Mutating a nanobody against a Rap1a immunity protein domain

The target is a Rap1a immunity protein domain-containing protein from Comamonas.

Target sequence: MKTFISILMLLACGAVAAQPAPKLNERLLRAALEDSLKDADSAKFKNIRYKPSEVGLWKMCGQVNAKNGYGAYSGFERFIGFAIKNQGEPLQYLVLSIGEAAESLCAKDGLN

Starting nanobody, numbered sequentially along the chain: EVQLVESGGGLVQAGGSLRLSCVASGITIDGGAIAWYRQPPGNERDWVATIIRRSKYYADSVKGRFTVSRDNAKNTLYLQMNSLEPEDTATYYCWDIRRKIWGQGTLVTVSS

Modelled complex:
Amino acid sequence: MKTFISILMLLACGAVAAQPAPKLNERLLRAALEDSLKDADSAKFKNIRYKPSEVGLWKMCGQVNAKNGYGAYSGFERFIGFAIKNQGEPLQYLVLSIGEAAESLCAKDGLN
Amino acid sequence: EVQLVESGGGLVQAGGSLRLSCVASGITIDGGAIAWYRQPPGNERDWVATIIRRSKYYADSVKGRFTVSRDNAKNTLYLQMNSLEPEDTATYYCWDIRRKIWGQGTLVTVSS
Repeated sequence: MKTFISILMLLACGAVAAQPAPKLNERLLRAALEDSLKDADSAKFKNIRYKPSEVGLWKMCGQVNAKNGYGAYSGFERFIGFAIKNQGEPLQYLVLSIGEAAESLCAKDGLN
Repeated sequence: EVQLVESGGGLVQAGGSLRLSCVASGITIDGGAIAWYRQPPGNERDWVATIIRRSKYYADSVKGRFTVSRDNAKNTLYLQMNSLEPEDTATYYCWDIRRKIWGQGTLVTVSS
């Protein structure tokens, strides 16, 4: 009986070891950009790239285009951030920077 | 109550050093994602540095001069600022990603 419990633990550990990057959730990504954009709800995304850092943590780069303070789209800008997914917890995004700083950092990691 | 409180700001001459602290209460910062931002007078808030678990990231403008670190026993995030320039003058904030909480800021003034 106790041997079967040990087998179940091993199966759970094996399932965690090779996690792919999480599927993009644009609603959550817009929410993570609310402090950085005038109109995060209008944001359009493209070219989302990931680089694994640790289990459940990916460096993320992409491009975002959102309406400015005049209600106009003015073009895609690079952003850099992270995707964070721990077992049993919701997906989280952190956006660190948009623009020139993000361009440089994304290029240094080959995520442009 | 969950709070982040920055301290250590002040007036310093160009070429000098300061160490900022961000003390967390009501939460544990161990293993989490916490960032430093700064807001220069009359400008928007800019990303400075981030620590996520053991990984550290810096804006190009501060790389090699600033170091972020974490003391889990004191529940405190640090920003060591060396070779300060007048352009580093700003109110510095810490930011907890998971809880979406800003500190109240600490003013750094670098005189020429």

Every structure and binding effect described here is a computed prediction, not a measurement.

Trial 1 makes K100V in the binder's CDR3. Per the model, it probably impairs recognition of the target. Lys100 only grazes target Ala31, yet with valine the complex cannot be placed reliably. So faint a contact does not explain the loss, and the starting design remains the baseline.

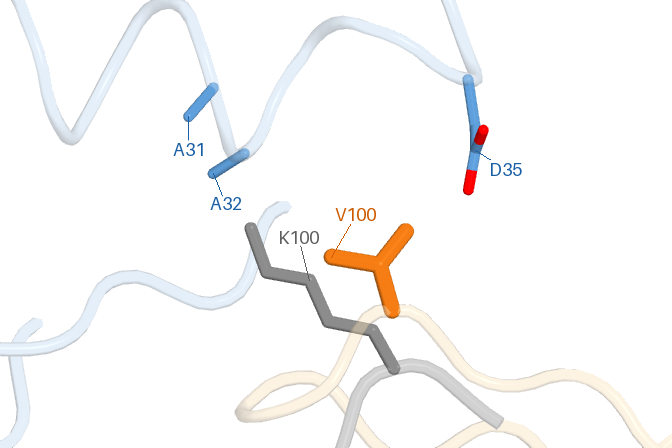
K100V beside target Ala31, Ala32 and Asp35, with the old side chain in gray, the new one in orange and target residues in blue. In every panel, a dashed line is a polar contact in that particular model; some don't hold up in repeat predictions, and the text doesn't count them.

Trial 2 makes Y57F in CDR2. Introduced into this binder, it has no clear predicted effect on binding. Tyr57 lies against target Lys59 and Phe82, while phenylalanine keeps Phe82 and trades Lys59 for Leu57. Elsewhere, binder Asp60 gains packing against target Lys108, and binder Arg98 slips off Gln92. The tyrosine hydroxyl appears dispensable, and the baseline is unchanged.

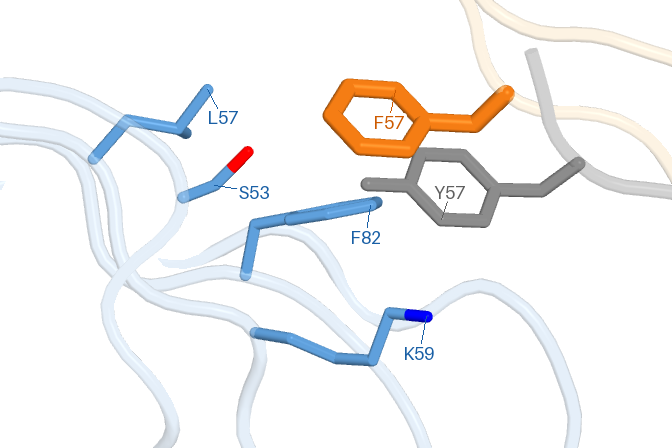
Y57F with target Ser53, Leu57, Lys59 and Phe82.

Trial 3 makes I97Y in CDR3. With it, the predicted affinity for the target rises. Ile97 reaches only target Leu94, whereas tyrosine covers both Leu94 and Leu96. Alternate residues of a strand point the same way, so these leucines offer a hydrophobic patch that a broad ring plausibly buries better. Binder Lys100 also gains a hydrogen bond to the backbone of target Ala31, while Arg98 loses its packing on Gln92. I97Y joins the baseline.

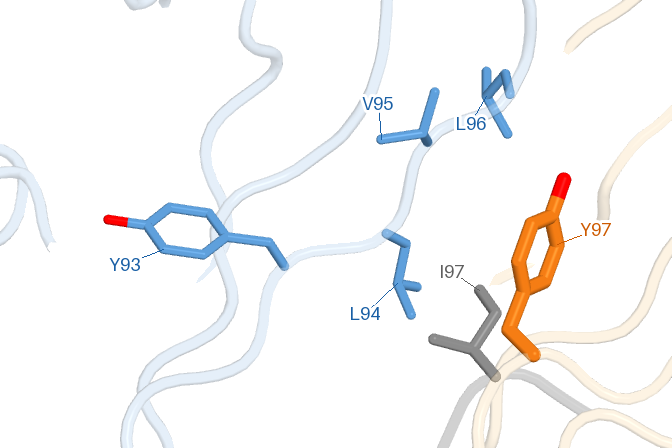
I97Y with target Tyr93, Leu94, Val95 and Leu96.

Trial 4 combines Y57A with Y97I. The pair likely makes the nanobody a looser binder than the baseline. Tyr57 in the baseline hydrogen-bonds to target Ser53 and rests on Lys59 and Phe82, and Tyr97 spans the two leucines. Without these rings, no dependable binding arrangement emerges. Y97I undoes the previous gain, but the starting design docks with Ile97, so shrinking position 57 probably adds damage of its own. Neither mutation is kept.

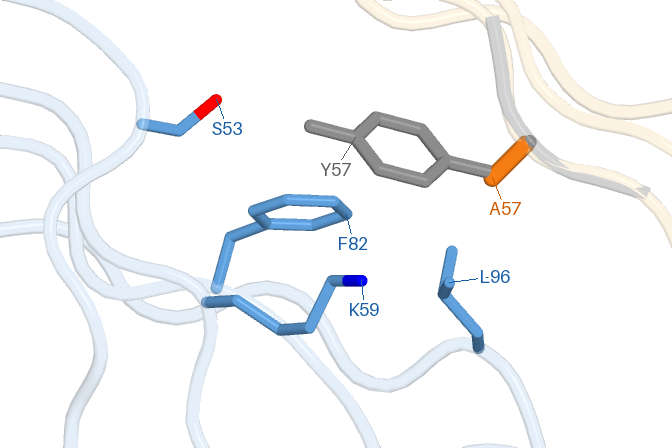
Y57A, with the variant laid onto the earlier design's pose, near target Ser53, Lys59, Phe82 and Leu96.

Trial 5 makes R53K in CDR2. The predicted outcome is no real change in binding. Arg53 packs against target Glu54, forms a salt bridge with it, and hydrogen-bonds to Asn86 and the Val55 backbone. Lysine retains only the Glu54 packing and the Asn86 bond, which suggests that a long, positive side chain suffices without the full set of bonds. Arg53 stays.

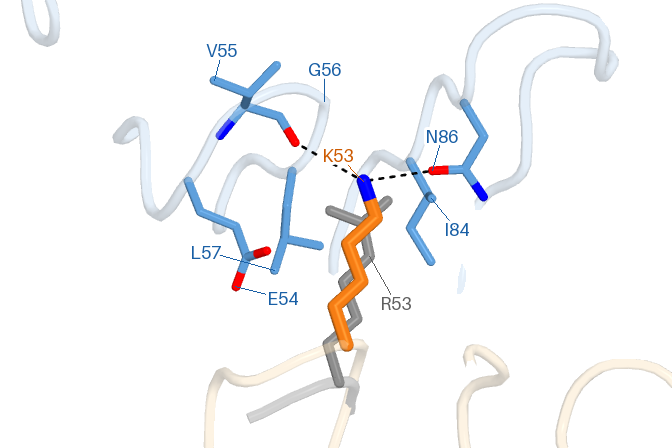
R53K with target Glu54, Val55, Gly56, Leu57, Ile84 and Asn86.

Trial 6 makes R98F in CDR3. According to the model, it probably enhances recognition of the target. Arg98 merely brushes target Gln92, but phenylalanine settles against Ile84, Gln92 and Leu94. A nonpolar ring likely suits this largely hydrophobic strand surface better than a charged group does. Binder Trp95 also comes to rest on target Asp35. R98F is carried forward.

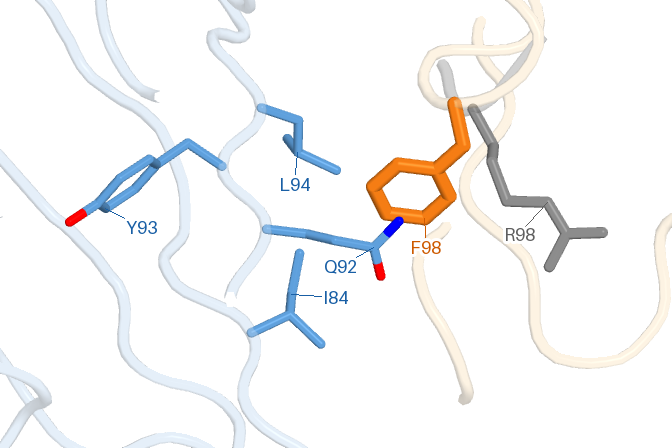
R98F with target Ile84, Gln92, Tyr93 and Leu94.

Trial 7 pairs I52L in CDR2 with F98G. Introduced together, they severely impair predicted binding. Leu52 keeps the contacts of Ile52 with target Leu57 and Ile84 and adds Phe82. Gly98, having no side chain, gives up Ile84, Gln92 and Leu94. The missing ring is the likelier cause, although this trial cannot separate the two mutations. Both are dropped.

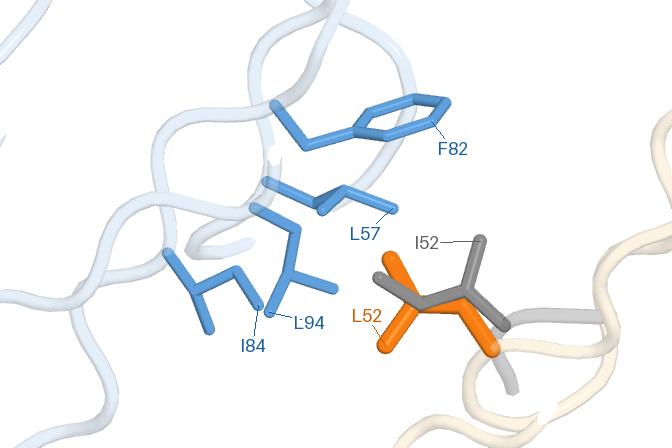
I52L with target Leu57, Phe82, Ile84 and Leu94.

Trial 8 makes F98V alone. With valine here, the computed affinity falls sharply. The three-residue contact of Phe98 dwindles to a light touch on target Gln92, and binder Trp95 leaves Asp35. A new hydrogen bond from binder Ser55 to target Ser53 does not compensate. Being hydrophobic is apparently not enough at position 98, where the side chain also needs reach. Phe98 stays.

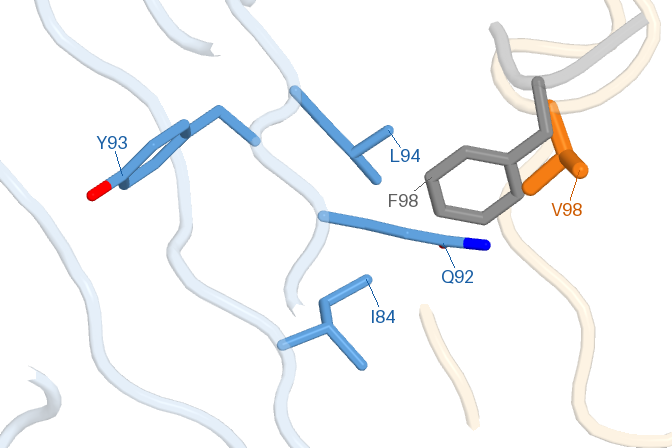
F98V with target Ile84, Gln92, Tyr93 and Leu94.

Trial 9 combines T50H and Y58M in CDR2. They likely make the nanobody a much looser binder than the baseline. Thr50 sits against target Leu96 and Tyr58 only skims Leu105, and the variant has no trustworthy docked structure. A bulkier, polar histidine may fit poorly against Leu96, but the loss of Tyr58 could matter too. Neither is retained.

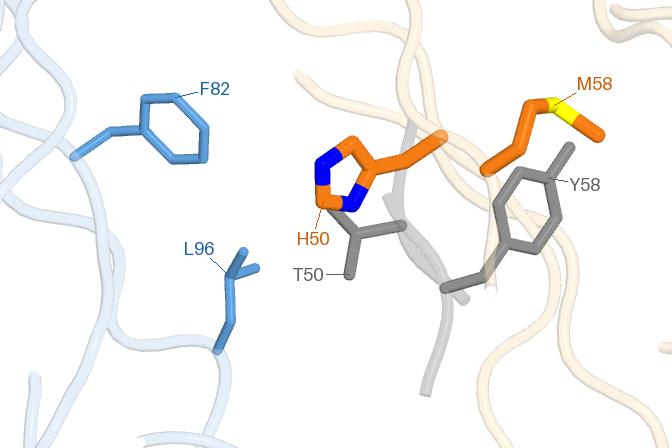
T50H and Y58M, with target Phe82 and Leu96.

Trial 10 makes R53D. The predicted outcome is a large loss of binding. Arg53 engages target Glu54, Val55 and Asn86, and with aspartate the model cannot settle on a complex. Aspartate is short and would bring a negative charge close to Glu54. Since lysine is tolerated, length, charge or both probably matter here. The baseline keeps Arg53.

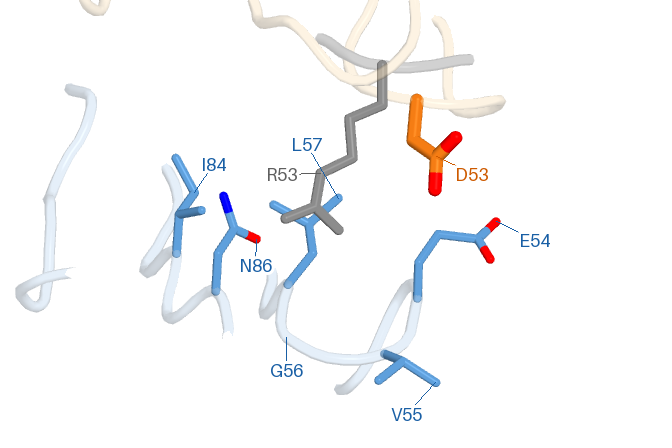
R53D with target Glu54, Val55, Gly56, Leu57, Ile84 and Asn86.

Trial 11 pairs I52L with Y57M. Per the model, the pair probably enhances recognition of the target. Leu52 again adds target Phe82 to Leu57 and Ile84. Met57 preserves the tyrosine's packing on Lys59 and Phe82 and extends to Leu96, perhaps because a flexible chain follows the surface more closely than a rigid ring. The hydrogen bond from binder Ser55 to target Ser53 also appears. Neither mutation is tested alone, so the credit belongs to the pair, and both enter the baseline. Their success further points to F98G as the problem in trial 7.

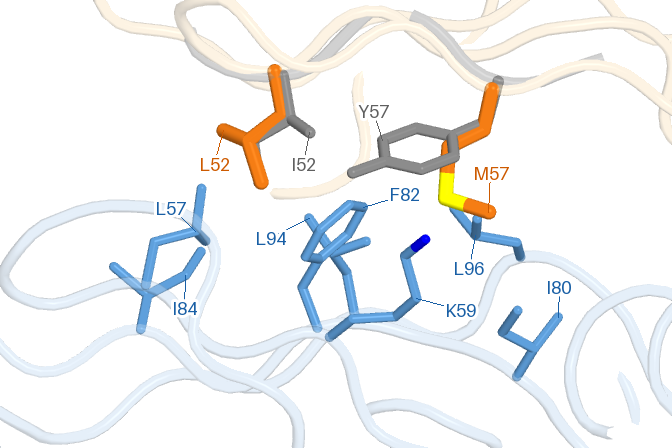
Y57M and I52L with target Leu57, Lys59, Ile80, Phe82, Ile84, Leu94 and Leu96.

Trial 12 makes T50W. When introduced into this binder, it is predicted to impair binding badly. Threonine packs against target Leu96, whereas tryptophan yields no credible complex. Binder Met57 and Tyr97 also crowd around that leucine, so there is probably little room for a large ring, which would fit the histidine variant in trial 9 as well. Thr50 stays.

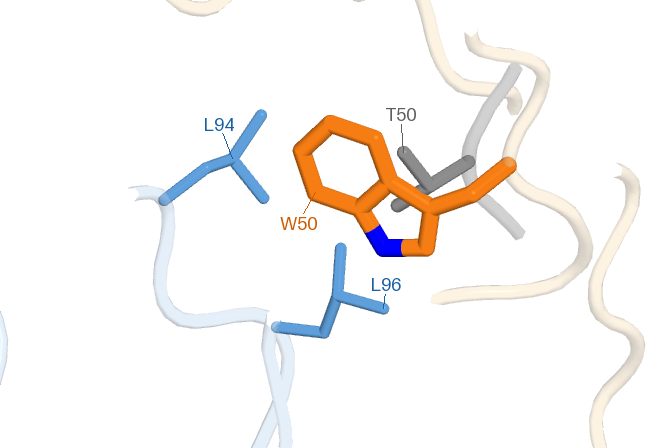
T50W with target Leu94 and Leu96.

Trial 13 combines L52W and R53H. With both, the modelled affinity drops steeply. Leu52 nestles among target Leu57, Phe82 and Ile84, and Arg53 lies along Glu54 and Leu57 while making its polar bonds. The variant's position on the target is uncertain. Tryptophan may overfill the site, and histidine, shorter and mostly neutral, may be a poor substitute for arginine. Their shares cannot be separated, and both are discarded.

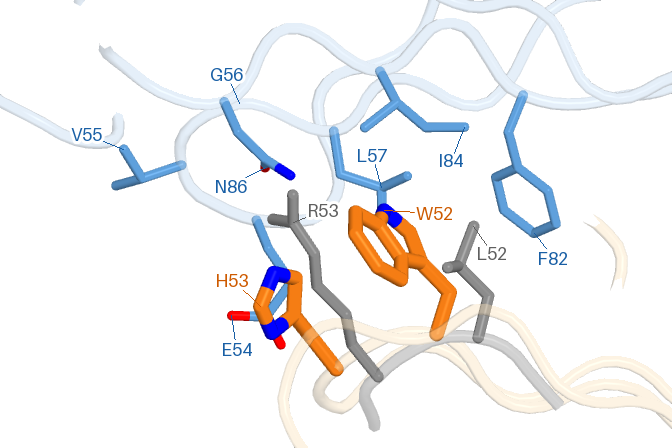
L52W and R53H with target Glu54, Val55, Gly56, Leu57, Phe82, Ile84 and Asn86.

Trial 14 makes S55T in CDR2. It likely makes the nanobody a tighter binder than the baseline. Ser55 hydrogen-bonds to target Ser53 and touches Phe82. Threonine keeps both contacts and adds hydrogen bonding to Glu54, including through the backbone. Its branched side chain may steady the loop against this target strand. The gain comes even though binder Arg53 loses its salt bridge to Glu54, in keeping with the tolerance of R53K. S55T is carried forward.

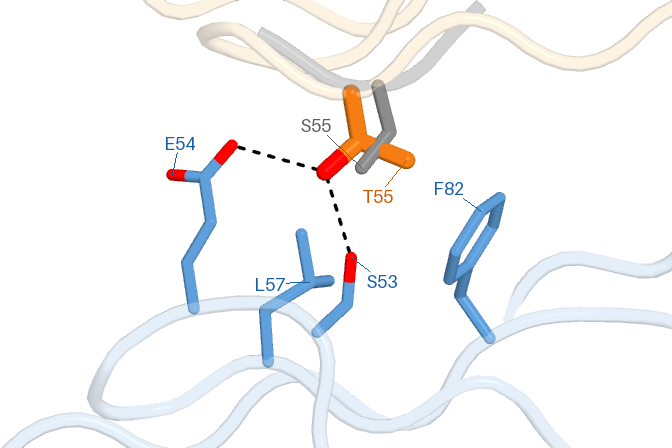
S55T with target Ser53, Glu54, Leu57 and Phe82.

Trial 15 makes G32S in CDR1. The computed outcome is no real change in binding. Neither glycine nor serine makes lasting contact with the target, so the added hydroxyl seems to have nothing to offer the interface. Gly32 stays.

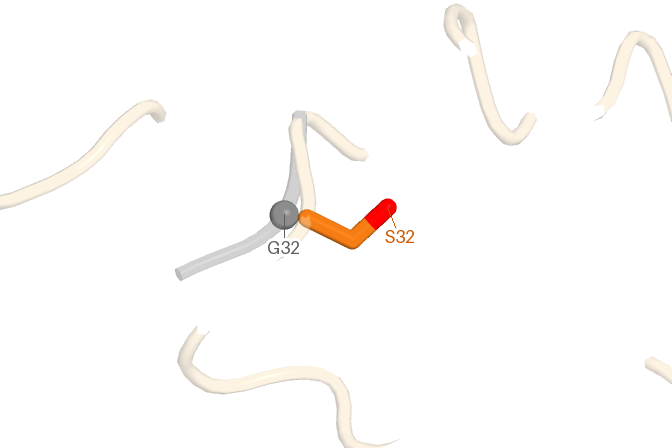
G32S, with no target residue near enough to be drawn.

Trial 16 makes D30E, also in CDR1. Per the model, it probably leaves recognition of the target intact. The mutation lengthens the side chain and preserves its charge, and neither version engages the target consistently. The baseline keeps Asp30.

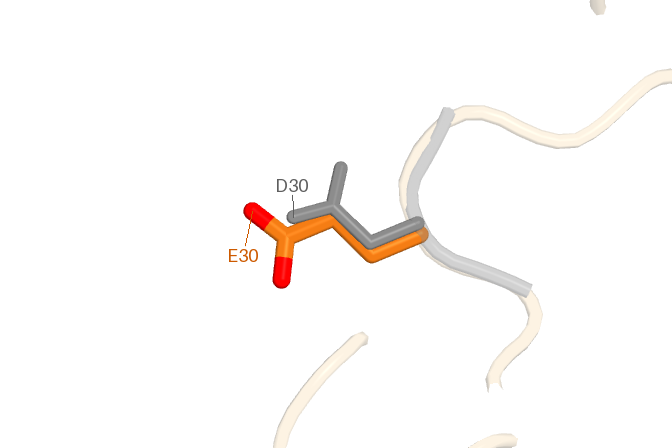
D30E, with no target residue within drawing range.

The best design is the one from trial 14, carrying I52L, S55T, Y57M, I97Y and R98F. It is predicted to bind far better than the starting nanobody, and its interface is modelled with confidence.

Final sequence: EVQLVESGGGLVQAGGSLRLSCVASGITIDGGAIAWYRQPPGNERDWVATILRRTKMYADSVKGRFTVSRDNAKNTLYLQMNSLEPEDTATYYCWDYFRKIWGQGTLVTVSS

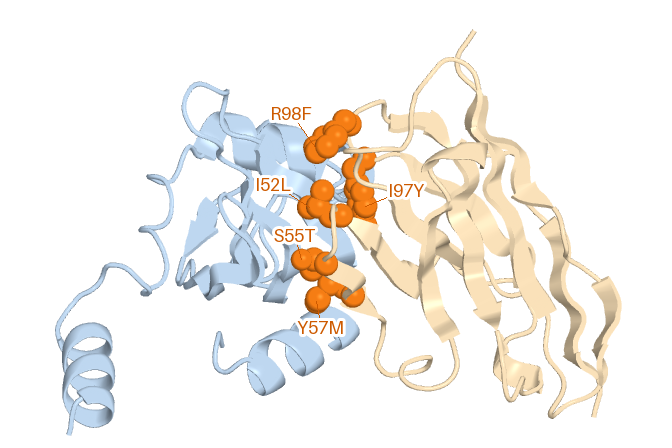
The whole final complex, with the target in pale blue, the binder in pale orange and side chains that differ from the start as orange spheres.

The predictions favor a binder that covers the target's hydrophobic strands with well-sized side chains. In CDR3, aromatic rings do best, with Tyr97 over target Leu94 and Leu96, and Phe98 over Ile84, Gln92 and Leu94. In CDR2, the favored set is a small Thr50 against target Leu96, Leu52 among Leu57, Phe82 and Ile84, and Met57 across Lys59, Ile80, Phe82 and Leu96.

Around this core, the model favors arginine or lysine at binder position 53, near target Glu54 and Asn86, and Thr55 hydrogen-bonding to Ser53 and Glu54. Binder Lys100 is worth keeping, and in the final design it forms salt bridges with target Glu34 and Asp35. The framework adds contacts that no trial tests, including Tyr37 to the backbone of target Leu96, Trp47 on Leu96, Ser97 and Leu105, and Asp60 to Ser104 and Lys108.

The predictions argue against bulky rings at binder position 50, aspartate at 53, small side chains at 98 and valine at 100. Alanine at 57 and the Trp52 and His53 combination also look unfavorable, though only on evidence from double mutants. The modest CDR1 changes at positions 30 and 32 bring no predicted benefit.